# Side-chain swaps in a minibinder against an SRPBCC domain-containing protein

The target is an SRPBCC domain-containing protein from Actinacidiphila.

Target sequence: MTSDNSYTKTLSLAATREEVFAALTDPDQVTAWWSAKSTTGSGETGGELQITFGTEEQPTVMRVLAAHRPDVVVWEVTSSPLIPDWEGTRPTFTMTTTDGGCRLDFTHHGLVPTLECFELCNVDWRRFLVRLGAHAEQHG

Starting binder sequence: MEKALRYLARLSEKVLKKGKADKWTMNYFYDRLEYFMDRYPDKNSKLYKKAKKYAEEFKRLLNQ

Backbone model:
């Protein structure tokens, strides 16, 4: 289903691939850039990240399908209380070294135009990826 | 635009009904409601007015 018109975004970052990878796999860094209350679990392949943004009783849960240091992170959303349409979809991050740092290629597999949330989630990722990028550029 | 605003209004209603939203959640909904309301062409529609009511309620709660 690689041609399903899933949401895609590319960013040029002044951070290294390793800095972006760490931002996606270190629970404390996930908490920081996403402005969450807490993140627990493991960002390594086969692990699971539990992200609590506020007082909700159930976290947003990302199963880590792949964390190939330093250039690929693939999550599967297994629980998404705030945006239920995310469940079963796969945020996918690919990092390539550039002269200025890193190109981040993001694809949210399954986030397609037919979903009711599609336009909302476009705004979501635009804002979230800016935060991720800013964090990675500062943290390194 | 209409699908996004409708979806957002439905989620907003659910969150406000619970009455337990944290600042992150209220800021999220307020920002997104404002984004889509600004771009929605029919500002006299029932949908727009509902979205505006929810945005005003989130703003009120955030200013407490």

All structures and binding outcomes here are computer predictions, not measurements.

## M1L and Y7F

Swapping M1L at the binder's N-terminus and Y7F in helix 1 is predicted to weaken binding. Leu1 keeps the backbone hydrogen bond to target Glu119, which binder Ala4 now also contacts. Phe7 still lies against target Glu116, Cys117 and Leu120 but loses Ile83 and Asp85, suggesting that the tyrosine hydroxyl extends the ring's reach. The starting design remains the reference, the best so far and the basis of the next candidate.

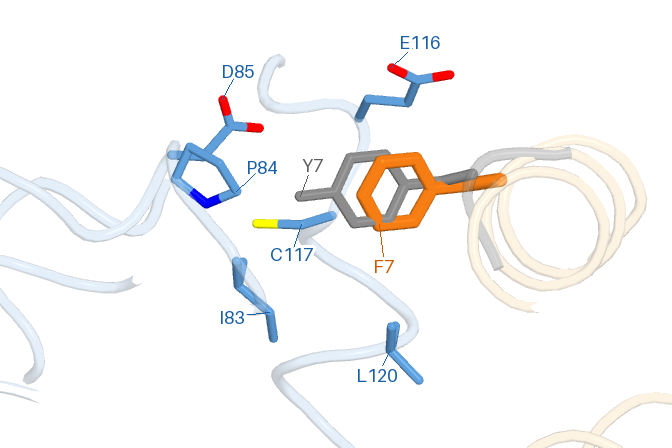
Y7F beside target Ile83, Asp85, Glu116 and Leu120, with the old side chain gray, the new one orange and target residues blue. Throughout, dashed lines are the polar contacts of just the one model drawn; only those that persist from model to model count as bonds in the text.

## A4K and L8V

The helix 1 swaps A4K and L8V are expected to hurt badly. In the reference, Ala4 grazes target Glu116, Glu119 and Leu120, while Leu8 rests on Leu120. The candidate cannot be placed reliably, so its contacts are unknown. Lysine may crowd the site, and valine may fall short of the target leucine. Neither swap is kept.

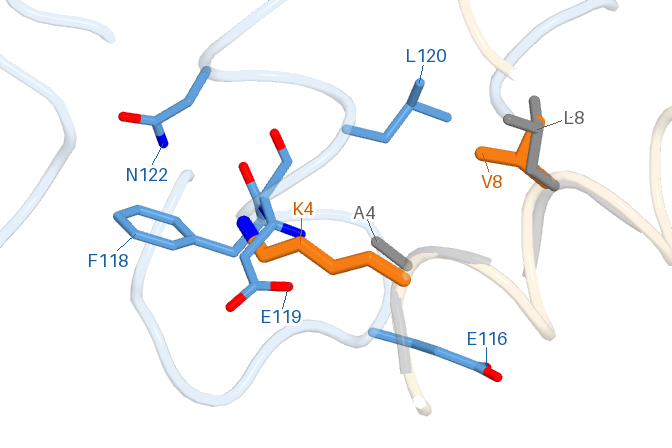
A4K and L8V laid onto the reference pose, near target Glu116, Glu119 and Leu120.

## R6H and F36R

With R6H in helix 1 and F36R in helix 2, the candidate is expected to be a much weaker binder and is dropped. No dependable binding geometry emerges. Arg6 only brushes target Glu116 in the reference, whereas Phe36 covers target Glu119, Leu120 and Val123. Putting a charge on that largely nonpolar patch is a plausible cause.

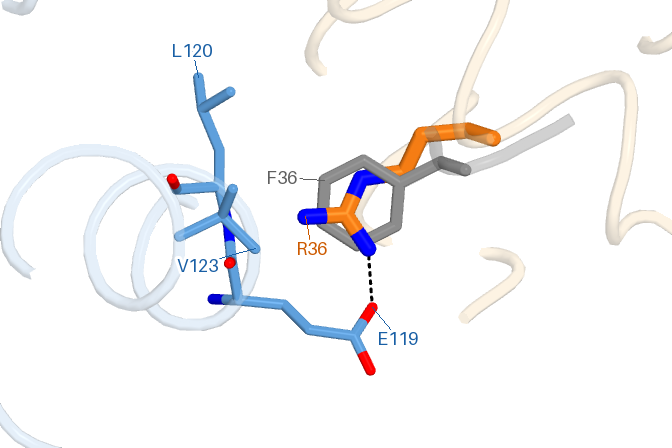
F36R with target Glu119, Leu120 and Val123.

## K20N and W24Y

Together, K20N in the loop after helix 1 and W24Y in helix 2 are predicted to boost binding. Asn20 gives up the lysine's salt bridge to target Glu57 and its backbone hydrogen bond to Thr55. Tyr24 stays against target Phe53 and Leu82, but lacks the tryptophan's contact with Ser35 and hydrogen bond to the Trp34 backbone. These losses do not explain the improvement. The candidate becomes the reference.

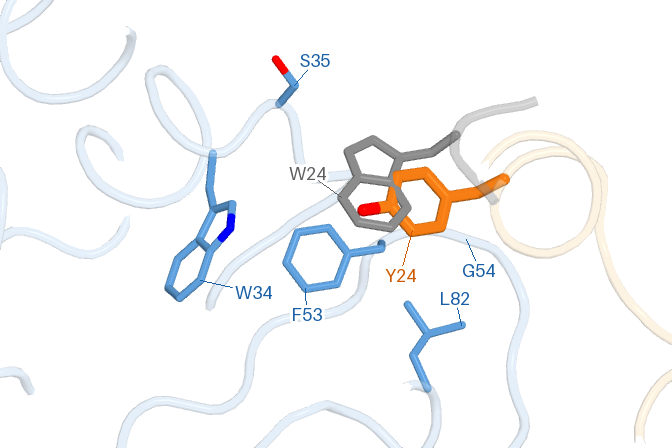
W24Y among target Trp34, Ser35, Phe53 and Leu82.

## R32M and F36L

R32M and F36L, both in helix 2, are predicted to diminish binding sharply. Met32 lies along target Leu120, Val123, Asp124 and Arg127 but cannot reproduce the arginine's salt bridge to Asp124. Leu36 retains target Val123 while losing Glu119 and Leu120. The binder also shifts, and its Tyr7 leaves target Ile83 and Asp85. Both the lost charge pair and the missing ring may contribute, and the reference stands.

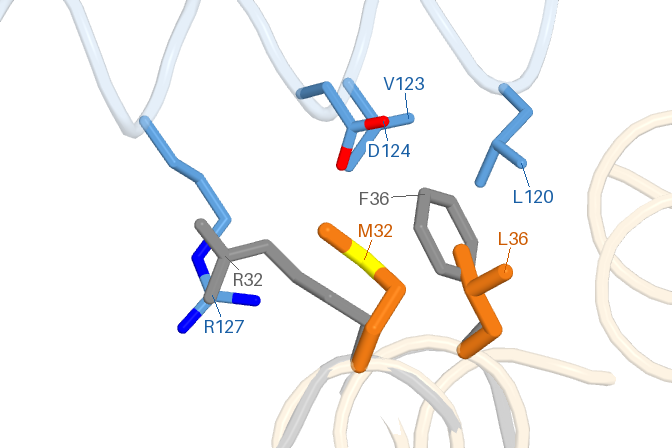
R32M and F36L near target Leu120, Val123, Asp124 and Arg127, with the old binder laid onto the new pose.

## M1I and A4G

Near the N-terminus, M1I with A4G is predicted to be very harmful and is not retained. Ile1 preserves the backbone hydrogen bond to target Glu119, and Gly4 adds its own. However, binder Lys3 loses its hydrogen bond to the target Thr114 backbone, and Tyr7 loses target Ile83. Glycine's flexibility may loosen the start of helix 1.

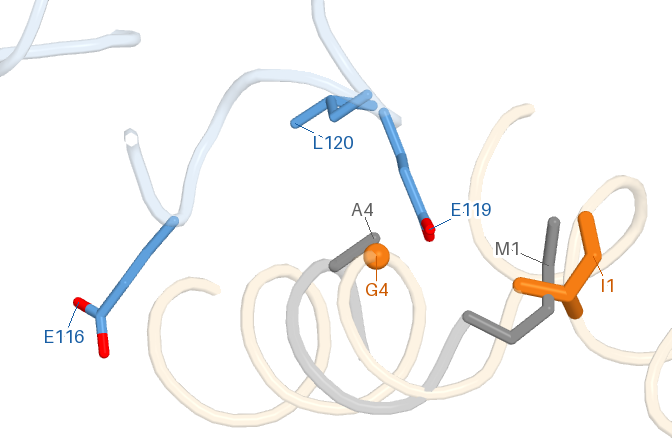
A4G and M1I beside target Glu116, Glu119 and Leu120.

## A4E and R6M

Combining A4E and R6M in helix 1 is predicted to weaken binding greatly. In the current reference Arg6 forms a salt bridge with target Glu116, but Met6 makes no lasting contact. Glu4 presses against target Glu119, and binder Met1 loses its hydrogen bond there. Making the helix more negative probably suits this acidic surface poorly. Both swaps are discarded.

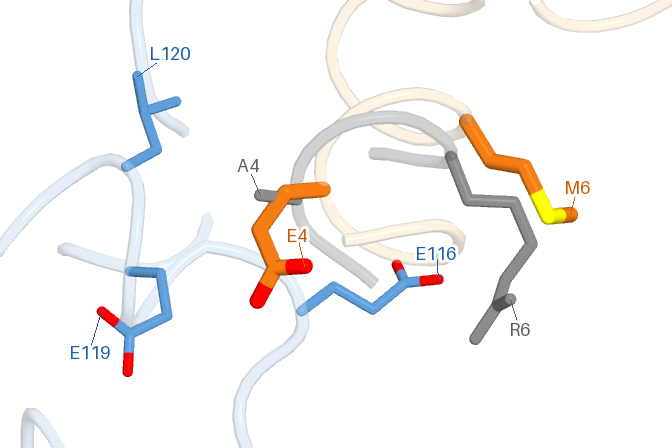
A4E and R6M with target Glu116, Glu119 and Leu120.

## K18A and Y24W

K18A, late in helix 1, and the reversion Y24W are expected to hurt. Position 18 has no stable target contact before or after. Trp24 keeps target Phe53 and Leu82 and adds hydrogen bonds to the Trp34 and Ser35 backbones, so the contacts do not account for the decline. Both comparisons with tryptophan favor the design bearing Tyr24, although each includes another swap. The reference is unchanged.

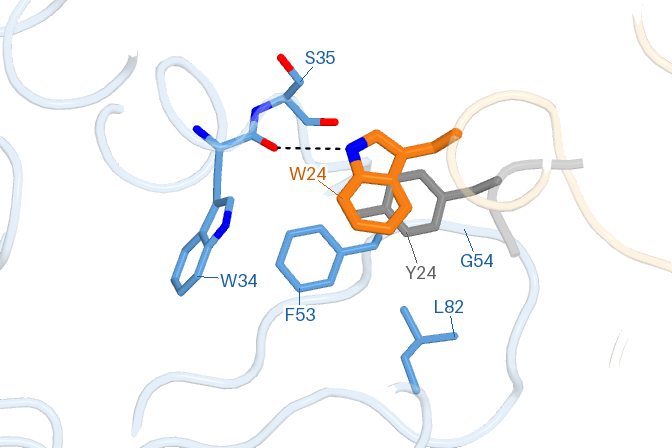
Y24W among target Trp34, Ser35, Phe53 and Leu82.

## L11F and Y24V

The candidate carrying L11F in helix 1 and Y24V in helix 2 is expected to be a far weaker binder and is set aside. Phe11 contacts target Pro84, as leucine does. Val24 only skims target Ser35 and Phe53, giving up the ring's packing against Phe53 and Leu82, and binder Tyr7 loses target Ile83 and Asp85. Valine is probably too short for this patch.

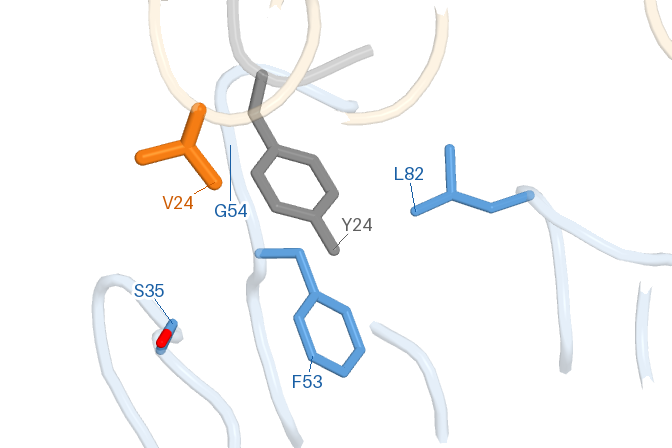
Y24V near target Ser35, Phe53 and Leu82.

## Y7K and R10K

Introducing Y7K and R10K into helix 1 is predicted to diminish binding severely. In the reference, Tyr7 spans target Ile83, Asp85, Glu116, Cys117 and Leu120, and Arg10 pairs with Glu116. The candidate has no trustworthy placement and is dropped. Since Lys10 preserves the charge, losing the broad aromatic contact seems the likelier cause, though the swaps are not separated.

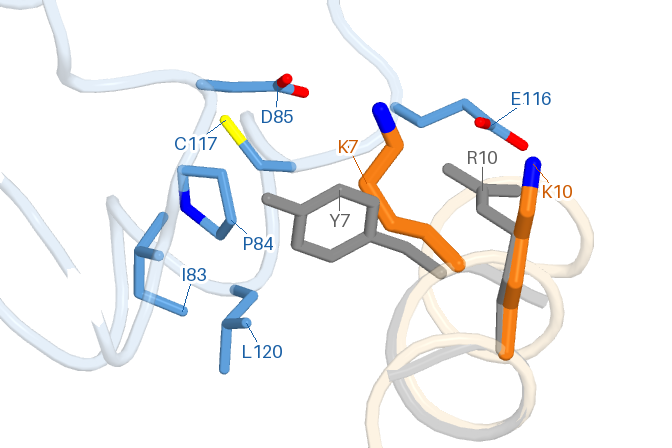
Y7K and R10K laid onto the reference pose, with target Ile83, Asp85, Glu116 and Leu120.

## A4R and R32L

A4R in helix 1 plus R32L in helix 2 is predicted to be highly harmful. The bound arrangement is uncertain, leaving only the old contacts as a guide. Leucine cannot replace the Arg32 salt bridge to target Asp124, and arginine may be too large where Ala4 approaches target Glu119 and Leu120. Neither swap goes forward.

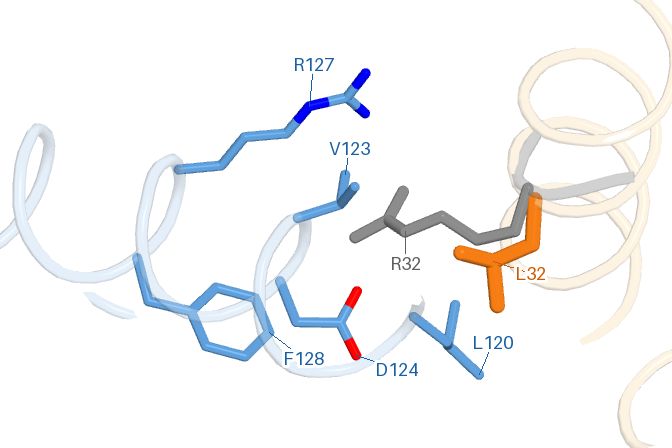
R32L laid onto the reference pose, near target Leu120, Asp124 and Arg127.

## A4L and Y28W

Pairing A4L in helix 1 with Y28W in helix 2 is expected to hurt greatly, so the reference stays. Its Tyr28 contacts target Ile83 and hydrogen-bonds to Asp124, while the candidate yields no credible complex. Tryptophan removes the hydroxyl, and both swaps add bulk that the interface may be unable to accommodate.

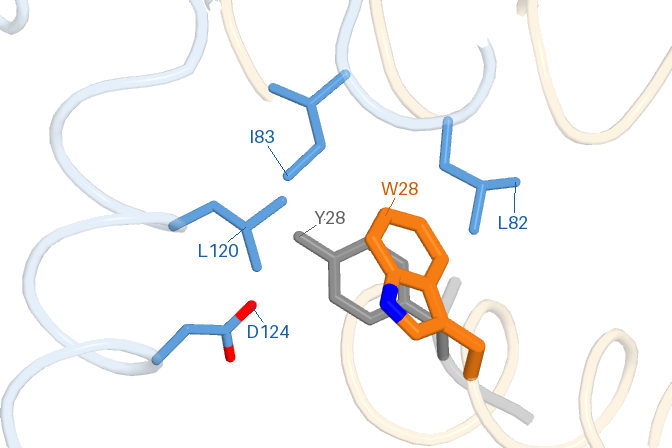
Y28W beside target Leu82, Ile83, Leu120 and Asp124.

## L8Y and F36W

L8Y in helix 1 and F36W in helix 2 are predicted to weaken binding drastically and are not kept. In the reference, Leu8 and Phe36 converge on target Leu120. Enlarging both may overfill the space around it, although the candidate's position is too uncertain to confirm this.

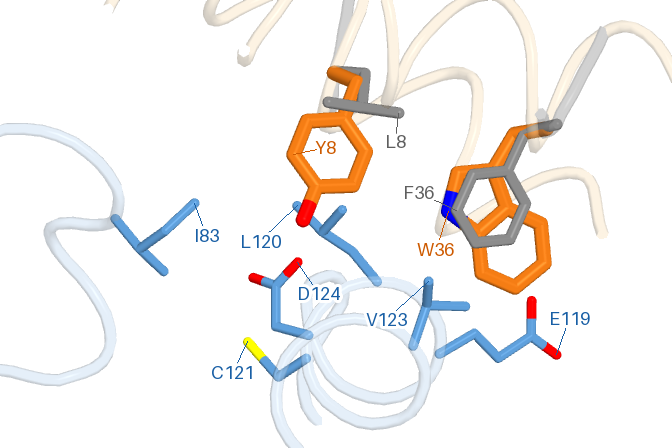
F36W and L8Y laid onto the reference pose, with target Glu119, Leu120 and Val123.

## D22S and Y30R

The loop swap D22S, together with Y30R in helix 2, is predicted to strengthen binding. Asp22 hydrogen-bonds to the target backbone at Thr55 and Glu56, but holds its negative charge near Glu56. Ser22 instead bonds to target Glu57 and the Phe53 backbone, while binder Asn20 gains contact with target Glu56. A neutral hydroxyl plausibly relieves repulsion from this acidic loop. Position 30 makes no persistent target contact in either design, though its added positive charge could contribute. Both swaps enter the reference.

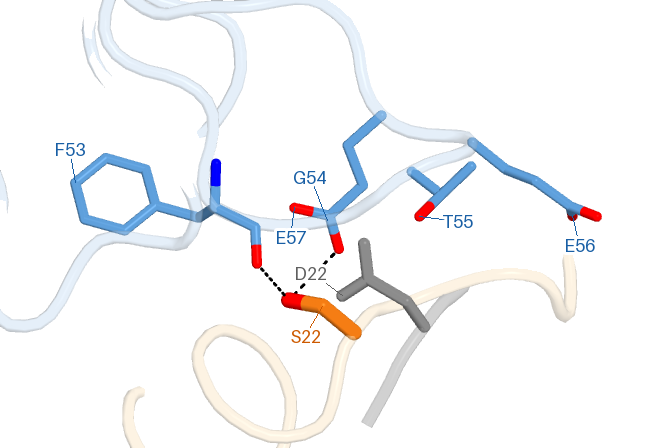
D22S along target Phe53, Gly54, Thr55, Glu56 and Glu57.

## K3M and V15W

In helix 1, K3M and V15W are predicted to be helpful. Met3 rests against target Glu116, as lysine does. Trp15 reaches target Pro81, whereas valine has no regular partner, and binder Arg6 regains its salt bridge to target Glu116. Some contacts lapse, including binder Thr25 with target Leu82. The indole may usefully widen the nonpolar interface, but its effect cannot be separated from that of Met3. This candidate is the new reference.

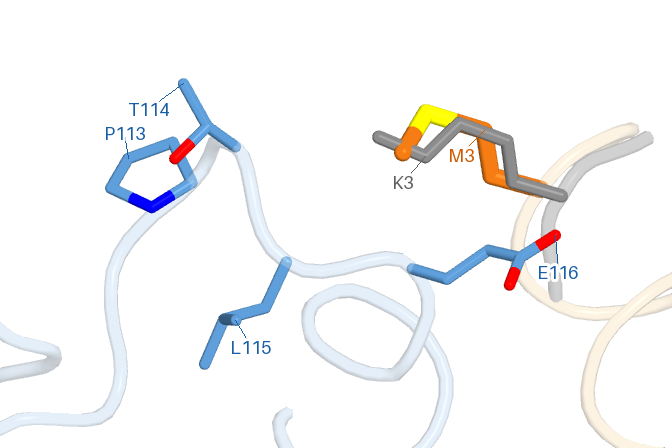
K3M next to target Thr114, Leu115 and Glu116.

## A4Y and L8T

With the helix 1 swaps A4Y and L8T, the candidate is expected to be a much weaker binder and is rejected. Ala4 and Leu8 both contact target Leu120 in the reference. After the swaps the binder repositions, with Tyr4 just brushing target Glu116 and Thr8 disengaged. Binder Tyr7 and Leu11 also lose target Ile83 and Pro84, respectively. A bulky ring and a short polar residue probably spoil the close fit around the target leucine.

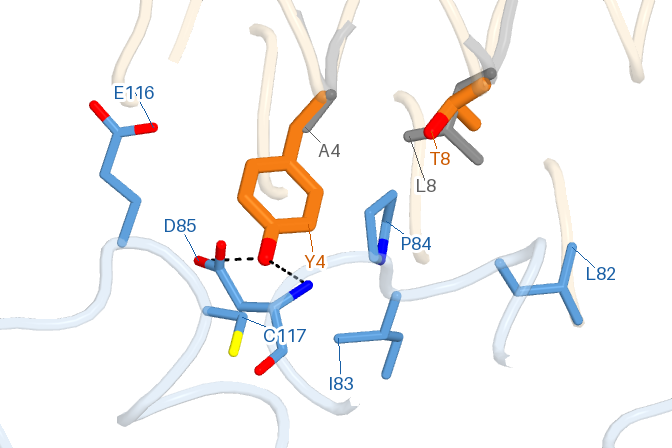
A4Y and L8T near target Ile83, Pro84 and Glu116, with the old binder laid onto the new pose.

## Y24F and R32E

Y24F and R32E in helix 2 are predicted to diminish binding. Phe24 preserves the contacts with target Phe53 and Leu82. Arg32 pairs with target Asp124 while sitting near the like-charged Arg127. Glu32 reverses this, pairing with Arg127 while facing Asp124, and binder Asp31 loses its own bridge to Arg127. The new charge pair may compensate only partly, and the reference is retained.

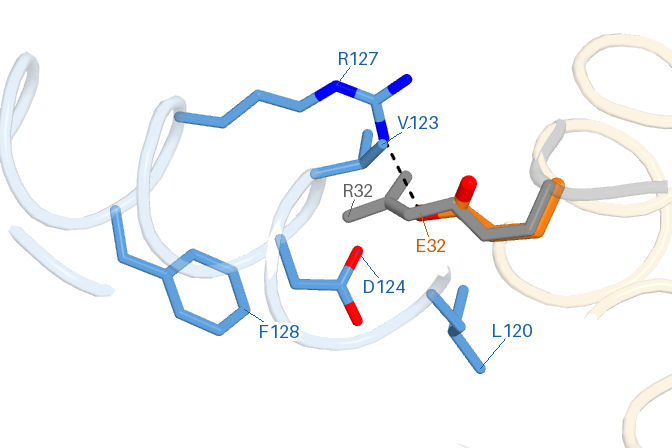
R32E with target Leu120, Asp124 and Arg127.

## M1I and R32H

The N-terminal swap M1I with R32H in helix 2 is expected to hurt severely. Ile1 maintains the backbone hydrogen bond to target Glu119. His32 still contacts target Leu120, but leaves Arg127 and offers Asp124 a hydrogen bond in place of a salt bridge. A mostly neutral histidine may be a poor substitute, although M1I, present in an earlier steep decline, could share responsibility. Neither is adopted.

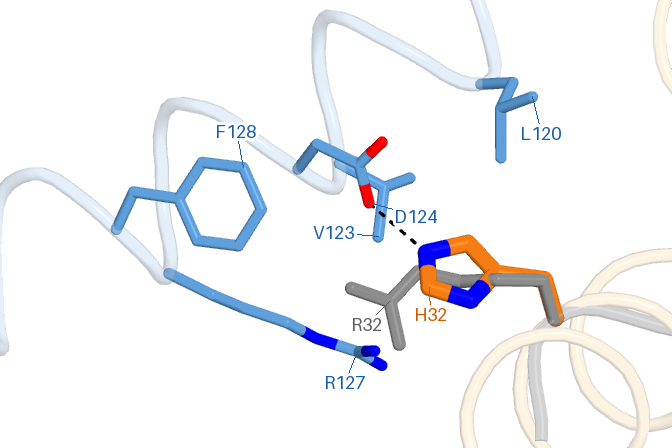
R32H with target Leu120, Asp124 and Arg127.

## The final design and what the target favors

The best design is the reference established by K3M and V15W, which also carries K20N, D22S, W24Y and Y30R. It is expected to be a far stronger binder than the start, and its interface is modelled with confidence.

Final binder sequence: MEMALRYLARLSEKWLKKGNASKYTMNYFRDRLEYFMDRYPDKNSKLYKKAKKYAEEFKRLLNQ

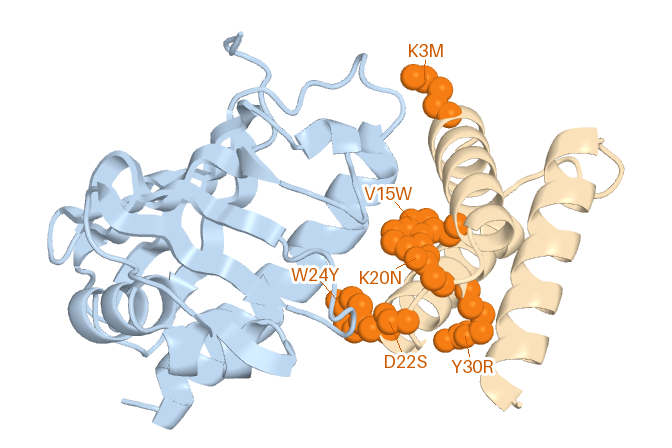
The final complex, with the target pale blue, the binder pale orange and side chains that differ from the start as orange spheres.

The predictions favor a closely fitted nonpolar core around target Leu120 and Val123, supplied by binder Ala4, Leu8 and Phe36. Beside it, binder Tyr7 and Tyr28 combine ring packing with hydrogen bonds to target Asp85 and Asp124, respectively. Aromatic residues also suit the edge, with Tyr24 against target Phe53 and Leu82, and Trp15 against target Pro81.

Around the core, the favored charges complement the target: binder Arg6 and Arg10 meet target Glu116, Arg32 meets target Asp124, and Asp31 meets target Arg127. Neutral polar residues at binder positions 20 and 22 appear to suit the target's acidic loop.

Because swaps come in pairs, these preferences remain inferences. The predictions argue against replacing binder Ala4 with glycine or anything larger, resizing Leu8, Tyr28 or Phe36, removing the rings at positions 7 and 24, or giving up the positive charge at position 32.